Scientist: How does a small helical binder suit a surface that mixes exposed hydrophobic groups with charges of both signs? The target is a HEAT repeat domain-containing protein from Bacteroidota.

Target sequence: MTKAESIKKLLHSNVKEQIVEGLKEFEQHRFVELIPELLHLYEQNDDDINRIIIFLLTNMKQKNGVDILVQSLKTLSSLNKHPELIRVCWENGLNYSSYLDFFAELFTQSSYEIALEAFTVIEENIENANQQQVEACIKVLQNAENNISPMLQSLYKELMLLLEHRINSY

Starting 78-residue minibinder: MEKESESDKKEKKIKKAEEEIEKIVEQYSKRIDKLLELLEKSEKEGNEEEAEEIIKAIIDLIEDMYNRIAFVLKRYFD

Predicted complex (target, then binder):
């Protein structure tokens, strides 16, 4: 049994102490293919486990974990209840410029807190984005313009100014 | 193999905790500063609904920062 398989079995345990042991083992090895398992655990809503998961994801340094993390967030039905999971994406300092359109979609569909976190991910990654990525982000925001909540209008204007400024720099 | 003293191990834990807490404080302070700017704009524009949401977001961010600092301290010293 591989180390990754061993850790996965611990994370699937019904015993909290074994889940915590699996998270400690994950921290030592950081197999990015186990990120979906961390997000599955997150939905079980154990505060102690979830604080560990946030710590692990915030301190993720593996560039190849970005794609897996974003795809896991896309499948998380409760993402709109967890602004802290979006916050991870700007806290860990990795490059999310390939996903600006995803964060723009989150911005348009969500509460103020989710929209703020999505805005911040876009802001932190805009200098790493190419023209096509910025254009895709703008298109999502323009398509949703007539449906943006009044409480998001100021933040929407700031986001469009940021993106339009970046487009003019290419 | 060099034996590491208990004093050296404690110093390493303190330094790691300091680095993580400093990162948390720096990142959250930048966010709070930006939210205060947005709050000022919302109040000038008379958008009271947005202003209330910004205040809630600041409070939630402070609570999250507190919880993350506490977690770091528990992790290194519990």
């Amino acid at each position: 049994m591989t180390k990754a398989e061993s850790i996965k079995k611990l994370l699937h345990s019904n015993v909290k102490e074994q889940i915590v042991e699996g998270l400690k083992e994950f921290e030592q090895h950081r197999f990015v293919e186990l990120i979906p398992e961390l997000l599955h655990l997150y939905e079980q809503n154990d505060d102690d486990i979830n604080r560990i998961i946030i710590f692990l994801l915030t301190n993720m340094k593996q560039k190849n974990g970005v794609d897996i993390l974003v795809q896991s967030l896309k499948t998380l039905s409760s993402l709109n209840k967890h602004p802290e999971l979006i916050r991870v994406c700007w806290e860990n300092g990795l490059n999310y410029s390939s996903y600006l359109d995803f964060f723009a979609e989150l911005f348009t569909q969500s509460s103020y807190e989710i929209a703020l976190e999505a805005f911040t991910v876009i802001e932190e990654n805009i200098e790493n984005a190419n023209q096509q990525q910025v254009e895709a982000c703008i298109k999502v925001l323009q398509n949703a313009e007539n449906n943006i909540s009044p409480m998001l209008q100021s933040l929407y204007k700031e986001l469009m100014l940021l993106l339009e400024h970046r487009i003019n720099s290419y | 193999m060099e034996k590491e003293s208990e004093s050296d191990k404690k110093e390493k834990k303190i330094k790691k905790a300091e680095e993580e807490i400093e990162k948390i404080v720096e990142q959250y302070s930048k966010r709070i500063d930006k939210l205060l700017e947005l709050l000022e704009k919302s109040e000038k524009e008379g958008n009271e609904e947005e202003a209330e949401e910004i205040i809630k977001a600041i409070i939630d961010l402070i609570e999250d920062m507190y919880n993350r600092i506490a977690f770091v301290l528990k992790r290194y010293f519990d």

Colleague: Each mutation in the binder is judged against the parent sequence, the best design so far. All structures and binding changes here are computed, not measured.

Scientist: In short, what is the expected effect of R75P?

Colleague: Essentially none. In the binder's second helix, R75 forms a salt bridge with target E27 and rests against target F55. Proline loses both, but the pose shifts, and new polar contacts elsewhere may compensate.

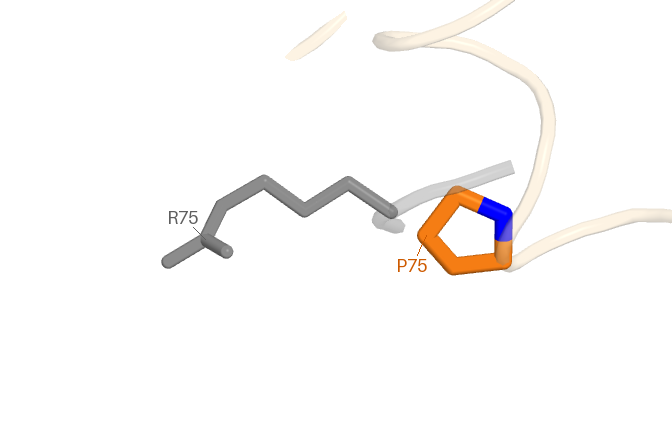
R75P, with the old binder overlaid on the new pose, old side chain gray and new orange; target residues, otherwise blue, are too distant to appear. The close-ups each come from a single predicted structure, whose polar contacts are dashed; some don't hold up in repeat predictions, and the text doesn't count them.

Scientist: True or false: D64I weakens binding.

Colleague: False; predicted binding barely shifts. This second-helix position trades a salt bridge with target R87 for packing against it, perhaps an even exchange.

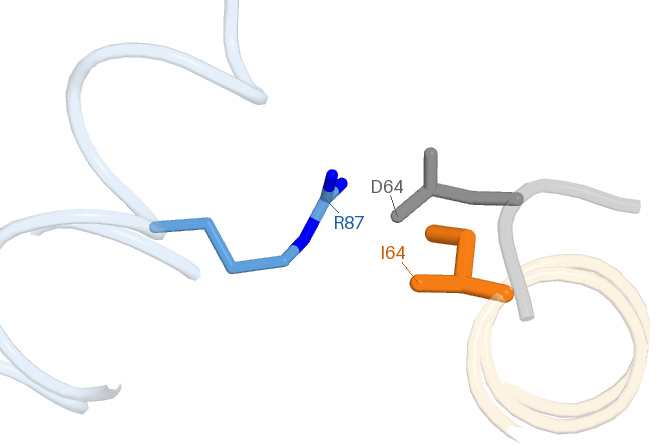
D64I beside target R87.

Scientist: How does the variant with K23R and L61V compare with the parent sequence?

Colleague: It is modelled to bind about equally. Position 23, in the first helix, only grazes the target with either side chain, and second-helix position 61 loses just a marginal contact with target R87.

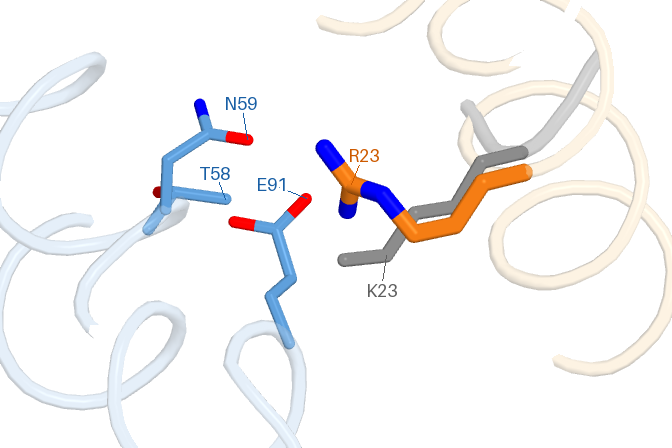
K23R with target T58, N59 and E91.

Scientist: What should E20D with F71L do?

Colleague: They are expected to diminish binding. The second helix's F71 lies against target R51, I52 and F55, while leucine keeps only F55. First-helix position 20 also loses its faint touch on that residue. Either mutation could be responsible.

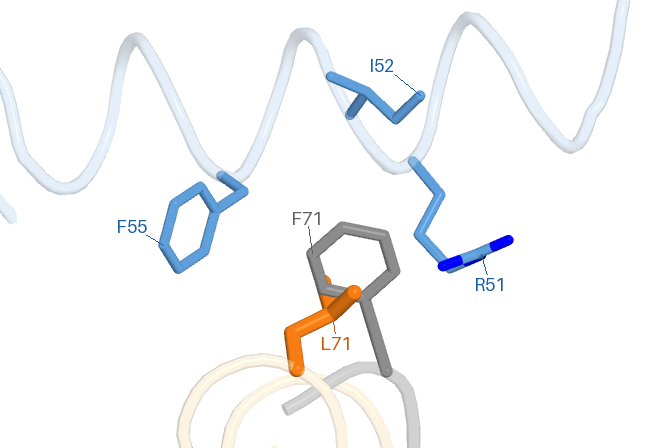
F71L with target R51, I52 and F55.

Scientist: True or false: E53D makes a weaker binder.

Colleague: True, in the prediction. This second-helix residue stays against target Y112 but loses target M151. Aspartate holds its charge nearer the backbone, which may suit those largely nonpolar neighbours poorly.

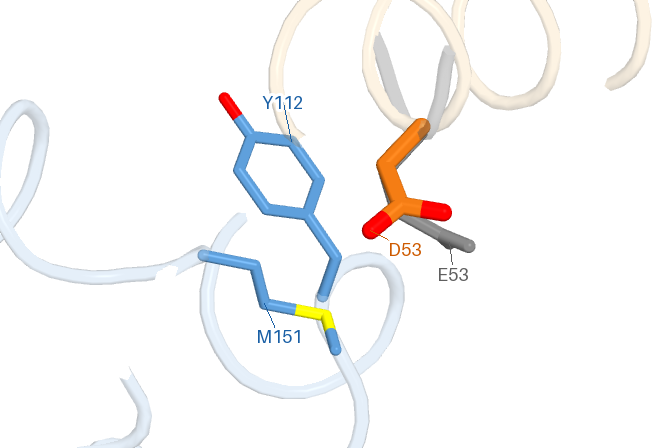
E53D with target Y112 and M151.

Scientist: Describe how the variant with E53A and R75W binds.

Colleague: More tightly, by prediction, and it becomes the parent sequence. Alanine retains contact with target Y112 and M151. Tryptophan replaces the salt bridge to target E27 with a hydrogen bond and spreads across target K24, E27, I52 and F55. Its broad ring plausibly helps, but the two mutations aren't separated.

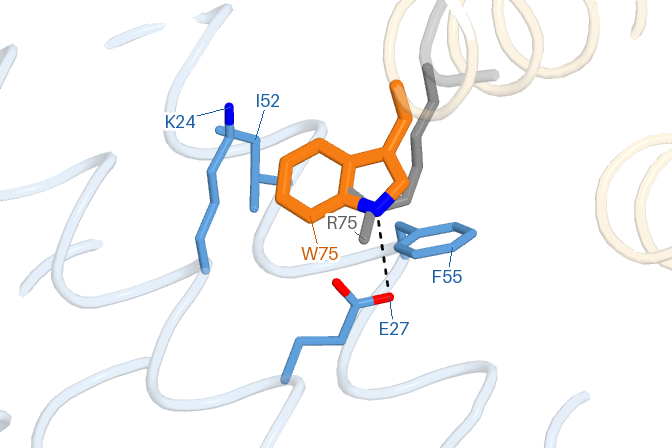
R75W with target K24, E27, I52 and F55.

Scientist: What is expected of F71L alone?

Colleague: No appreciable effect. Here leucine reaches target R51, I52 and F55 just as phenylalanine does, so an aromatic ring seems dispensable. The parent sequence keeps F71.

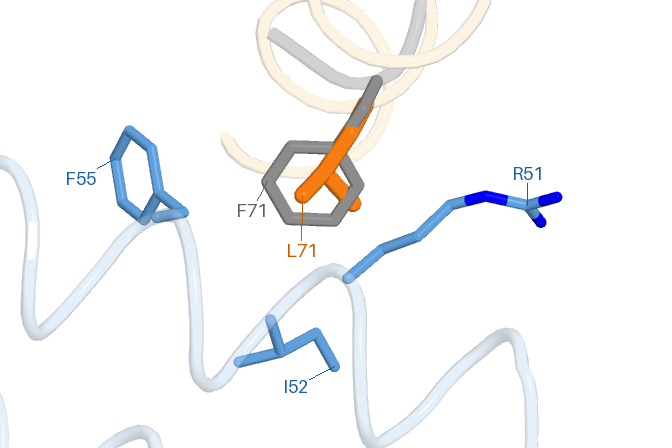
F71L beside target R51, I52 and F55.

Scientist: True or false: E20F weakens binding.

Colleague: False; computed binding hardly moves. Glutamate touches target F55 and hydrogen-bonds to target N59. Phenylalanine lies against both, perhaps making up for the lost bond.

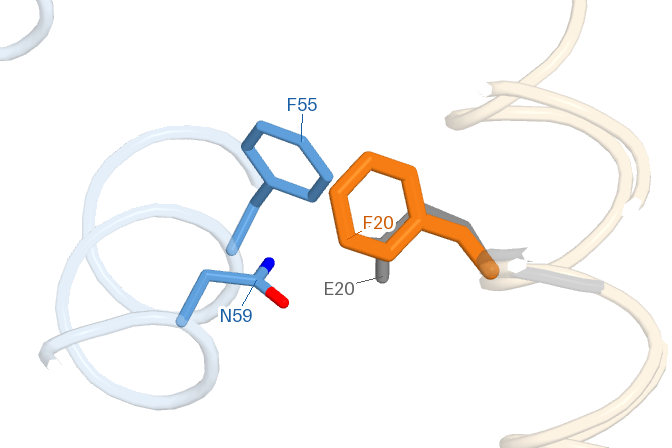
E20F with target F55 and N59.

Scientist: How does the I54F variant compare?

Colleague: It should bind much as the parent sequence does. This second-helix side chain switches from target Y112 to target L155, apparently relocating its packing without net benefit.

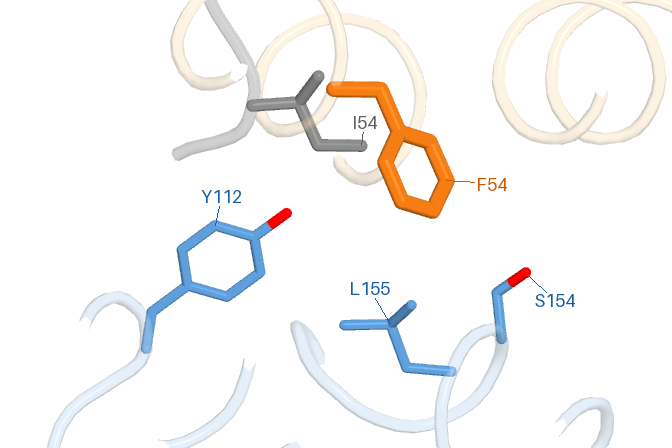
I54F with target Y112, S154 and L155.

Scientist: Briefly, what does R68K do?

Colleague: It is expected to enhance binding, and is carried forward. Either side chain makes a salt bridge from the second helix to target E91. Binder Y28 gains packing and a hydrogen bond with that glutamate, so the smaller lysine may leave it room, although other contacts are lost.

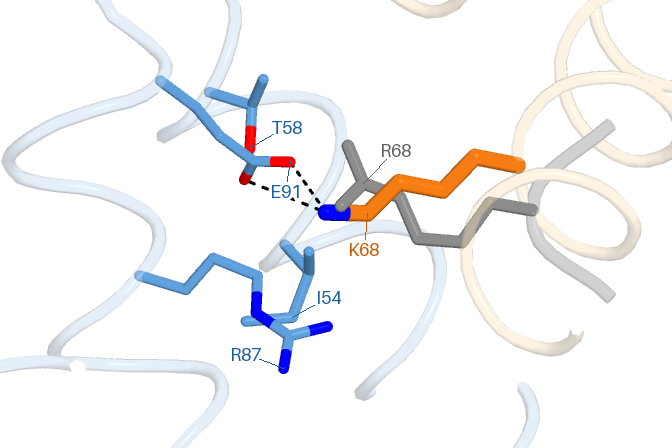
R68K with target I54, T58, R87 and E91.

Scientist: True or false: E20D with F71L weakens this parent sequence.

Colleague: True, predicted binding falls. The contacts don't explain it: position 71 still meets target R51, I52 and F55, and position 20 still skims target F55 and N59. Since F71L alone is neutral in an earlier background, suspicion falls on E20D or the combination.

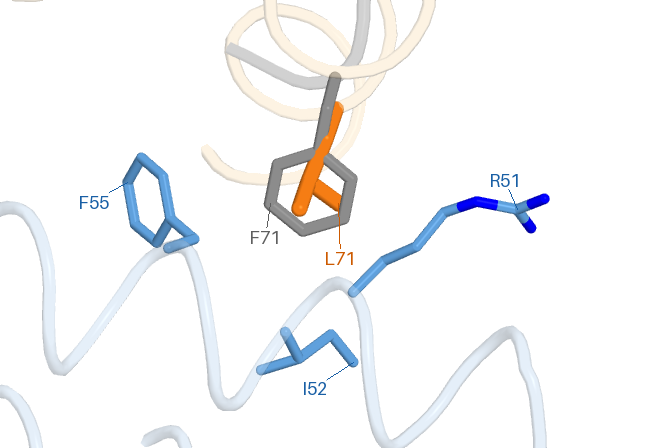
F71L near target R51, I52 and F55.

Scientist: Describe the variant with L35A and K68E.

Colleague: It is modelled to bind more weakly. Alanine gives up the first helix's contact between L35 and target L116, while K68E turns a salt bridge with target E91 into neighbouring negative charges. Binder Y28 also loses its hold on that glutamate. Both mutations could contribute.

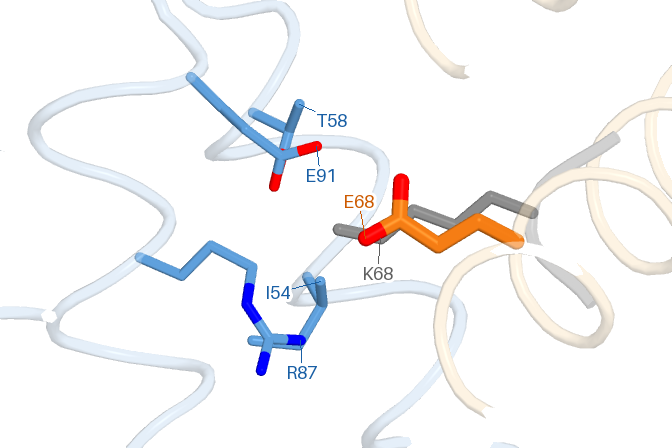
K68E with target I54, T58, R87 and E91.

Scientist: What effect should E50R have?

Colleague: It is expected to diminish binding greatly. Near the start of the second helix, E50 touches and hydrogen-bonds to target Y112. Arginine lies against target S154 instead. A long cation probably cannot replace a hydrogen-bond acceptor here.

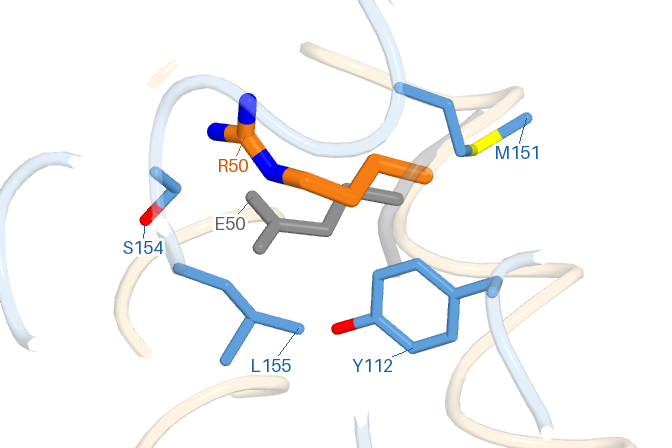
E50R with target Y112, M151, S154 and L155.

Scientist: True or false: R31L with K41L weakens binding.

Colleague: False; predicted binding strengthens, and both first-helix mutations are kept. L31 loses arginine's hydrogen bond to target T120 but still nestles against target W90 and T120, possibly sparing the cost of burying a charge. L41 gives up a salt bridge with target E158, while binder Y28 gains a hydrogen bond to target R87. Neither mutation can take sole credit.

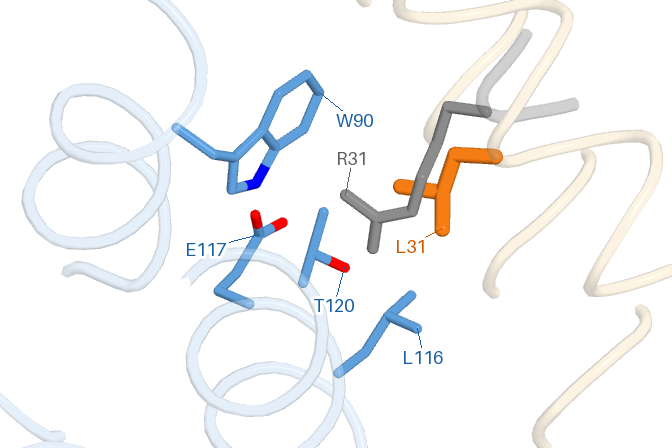
R31L with target W90, L116, E117 and T120.

Scientist: How does the variant with E20I and L61D compare?

Colleague: It is predicted to bind far more weakly, in a different pose. Position 20 leaves target F55 and brushes target L116. Position 61, formerly near target R87, hydrogen-bonds to target S154. Replacing leucine with a charge may disturb the binder's packing, but that mutation isn't isolated.

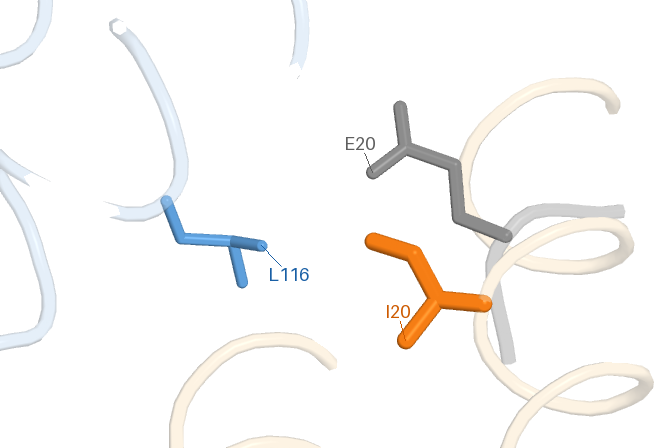
E20I with target L116, the old binder overlaid on the new pose.

Scientist: What is the expected effect of E50D?

Colleague: It should enhance binding, and it joins the parent sequence. E50 now touches target M151 and S154, hydrogen-bonding to the serine's side chain and backbone, and aspartate preserves all this. The shorter acid may draw the surfaces together, since binder L38 gains contact with target S154 and E158, and binder E45 pairs with target K157. Some second-helix contacts are lost.

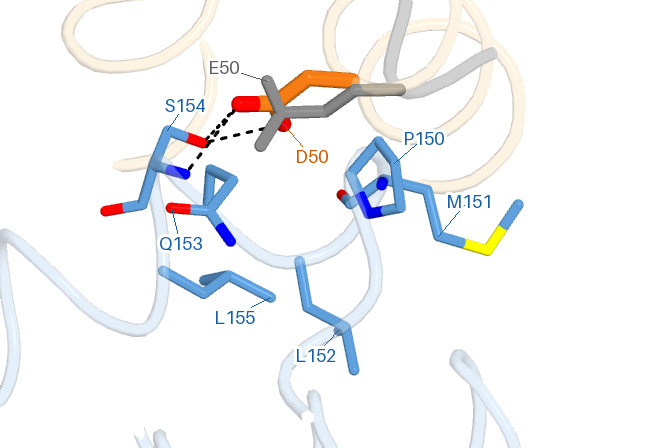
E50D with target P150 through L155.

Scientist: True or false: E49Q with Y76I weakens binding.

Colleague: False; modelled binding is little changed. At one end of the second helix, position 49 touches target M151 with or without its charge. At the other, position 76 loses only a glancing contact with target F55.

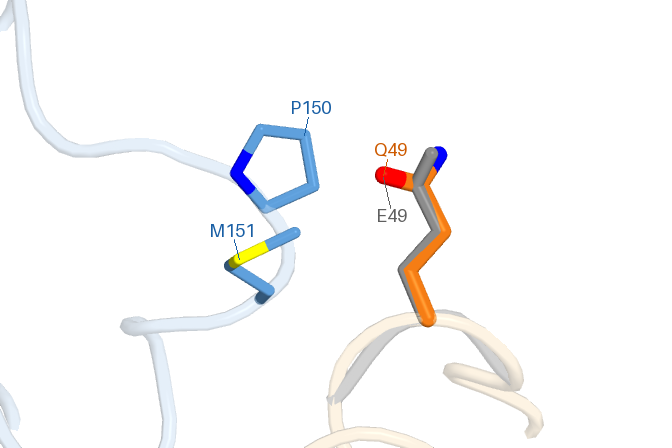
E49Q with target P150 and M151.

Scientist: Describe the variant with Q27R and F71Y.

Colleague: It is computed to bind more weakly than the parent sequence. The first helix's Q27 hydrogen-bonds to the backbone of target W90 and E91, whereas arginine merely leans on them. Tyrosine keeps target R51 and F55 but loses I52, perhaps because its hydroxyl fits poorly. Either loss could matter.

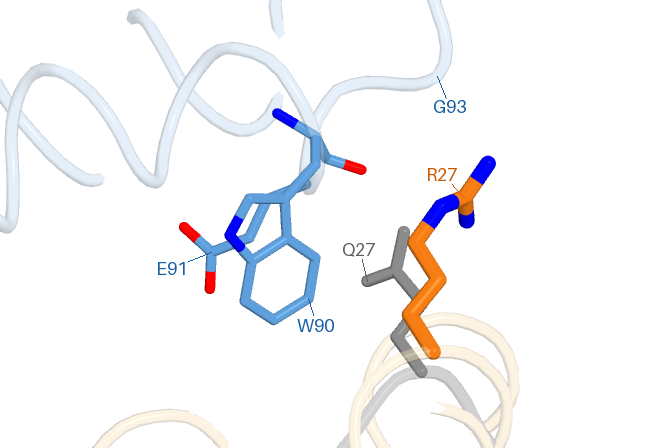
Q27R with target W90, E91 and G93.

Scientist: Which design is best overall?

Colleague: The one carrying R31L, K41L, E50D, E53A, R68K and R75W. It is predicted to bind far better than the start, with a confidently modelled interface.

Final sequence: MEKESESDKKEKKIKKAEEEIEKIVEQYSKLIDKLLELLELSEKEGNEEDAEAIIKAIIDLIEDMYNKIAFVLKWYFD

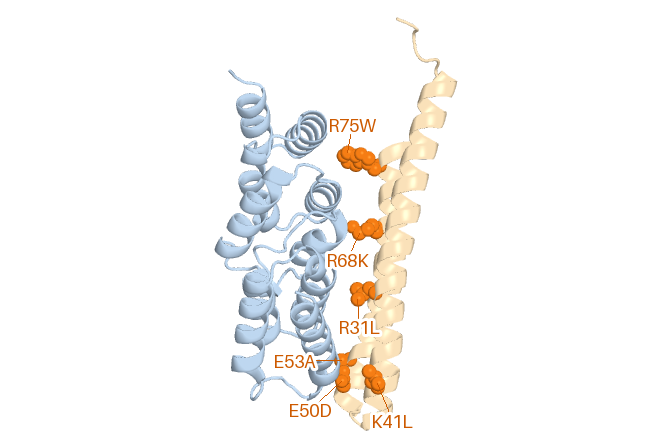
The final complex, target pale blue and binder pale orange, with side chains that differ from the start as orange spheres.

Scientist: What does this target want from a binder?

Colleague: The predictions favor nonpolar packing bordered by well-placed polar groups. Large hydrophobic side chains at binder positions 71 and 75 cover target I52 and F55. Binder leucines 31, 35 and 38 meet target W90, L116 and L155 respectively, and alanine suffices at 53, against target Y112.

For polar contacts, they favor a short acid at binder position 50 for target S154, lysine at 68 for target E91, glutamine at 27 for the nearby target backbone, and tyrosine at 28 for target R87 and E91.

They disfavor arginine at binder position 50 and aspartate at 53, along with the pairs E20D and F71L, L35A and K68E, Q27R and F71Y, and especially E20I and L61D. Simply placing phenylalanine at 20 or 54 brings no predicted gain.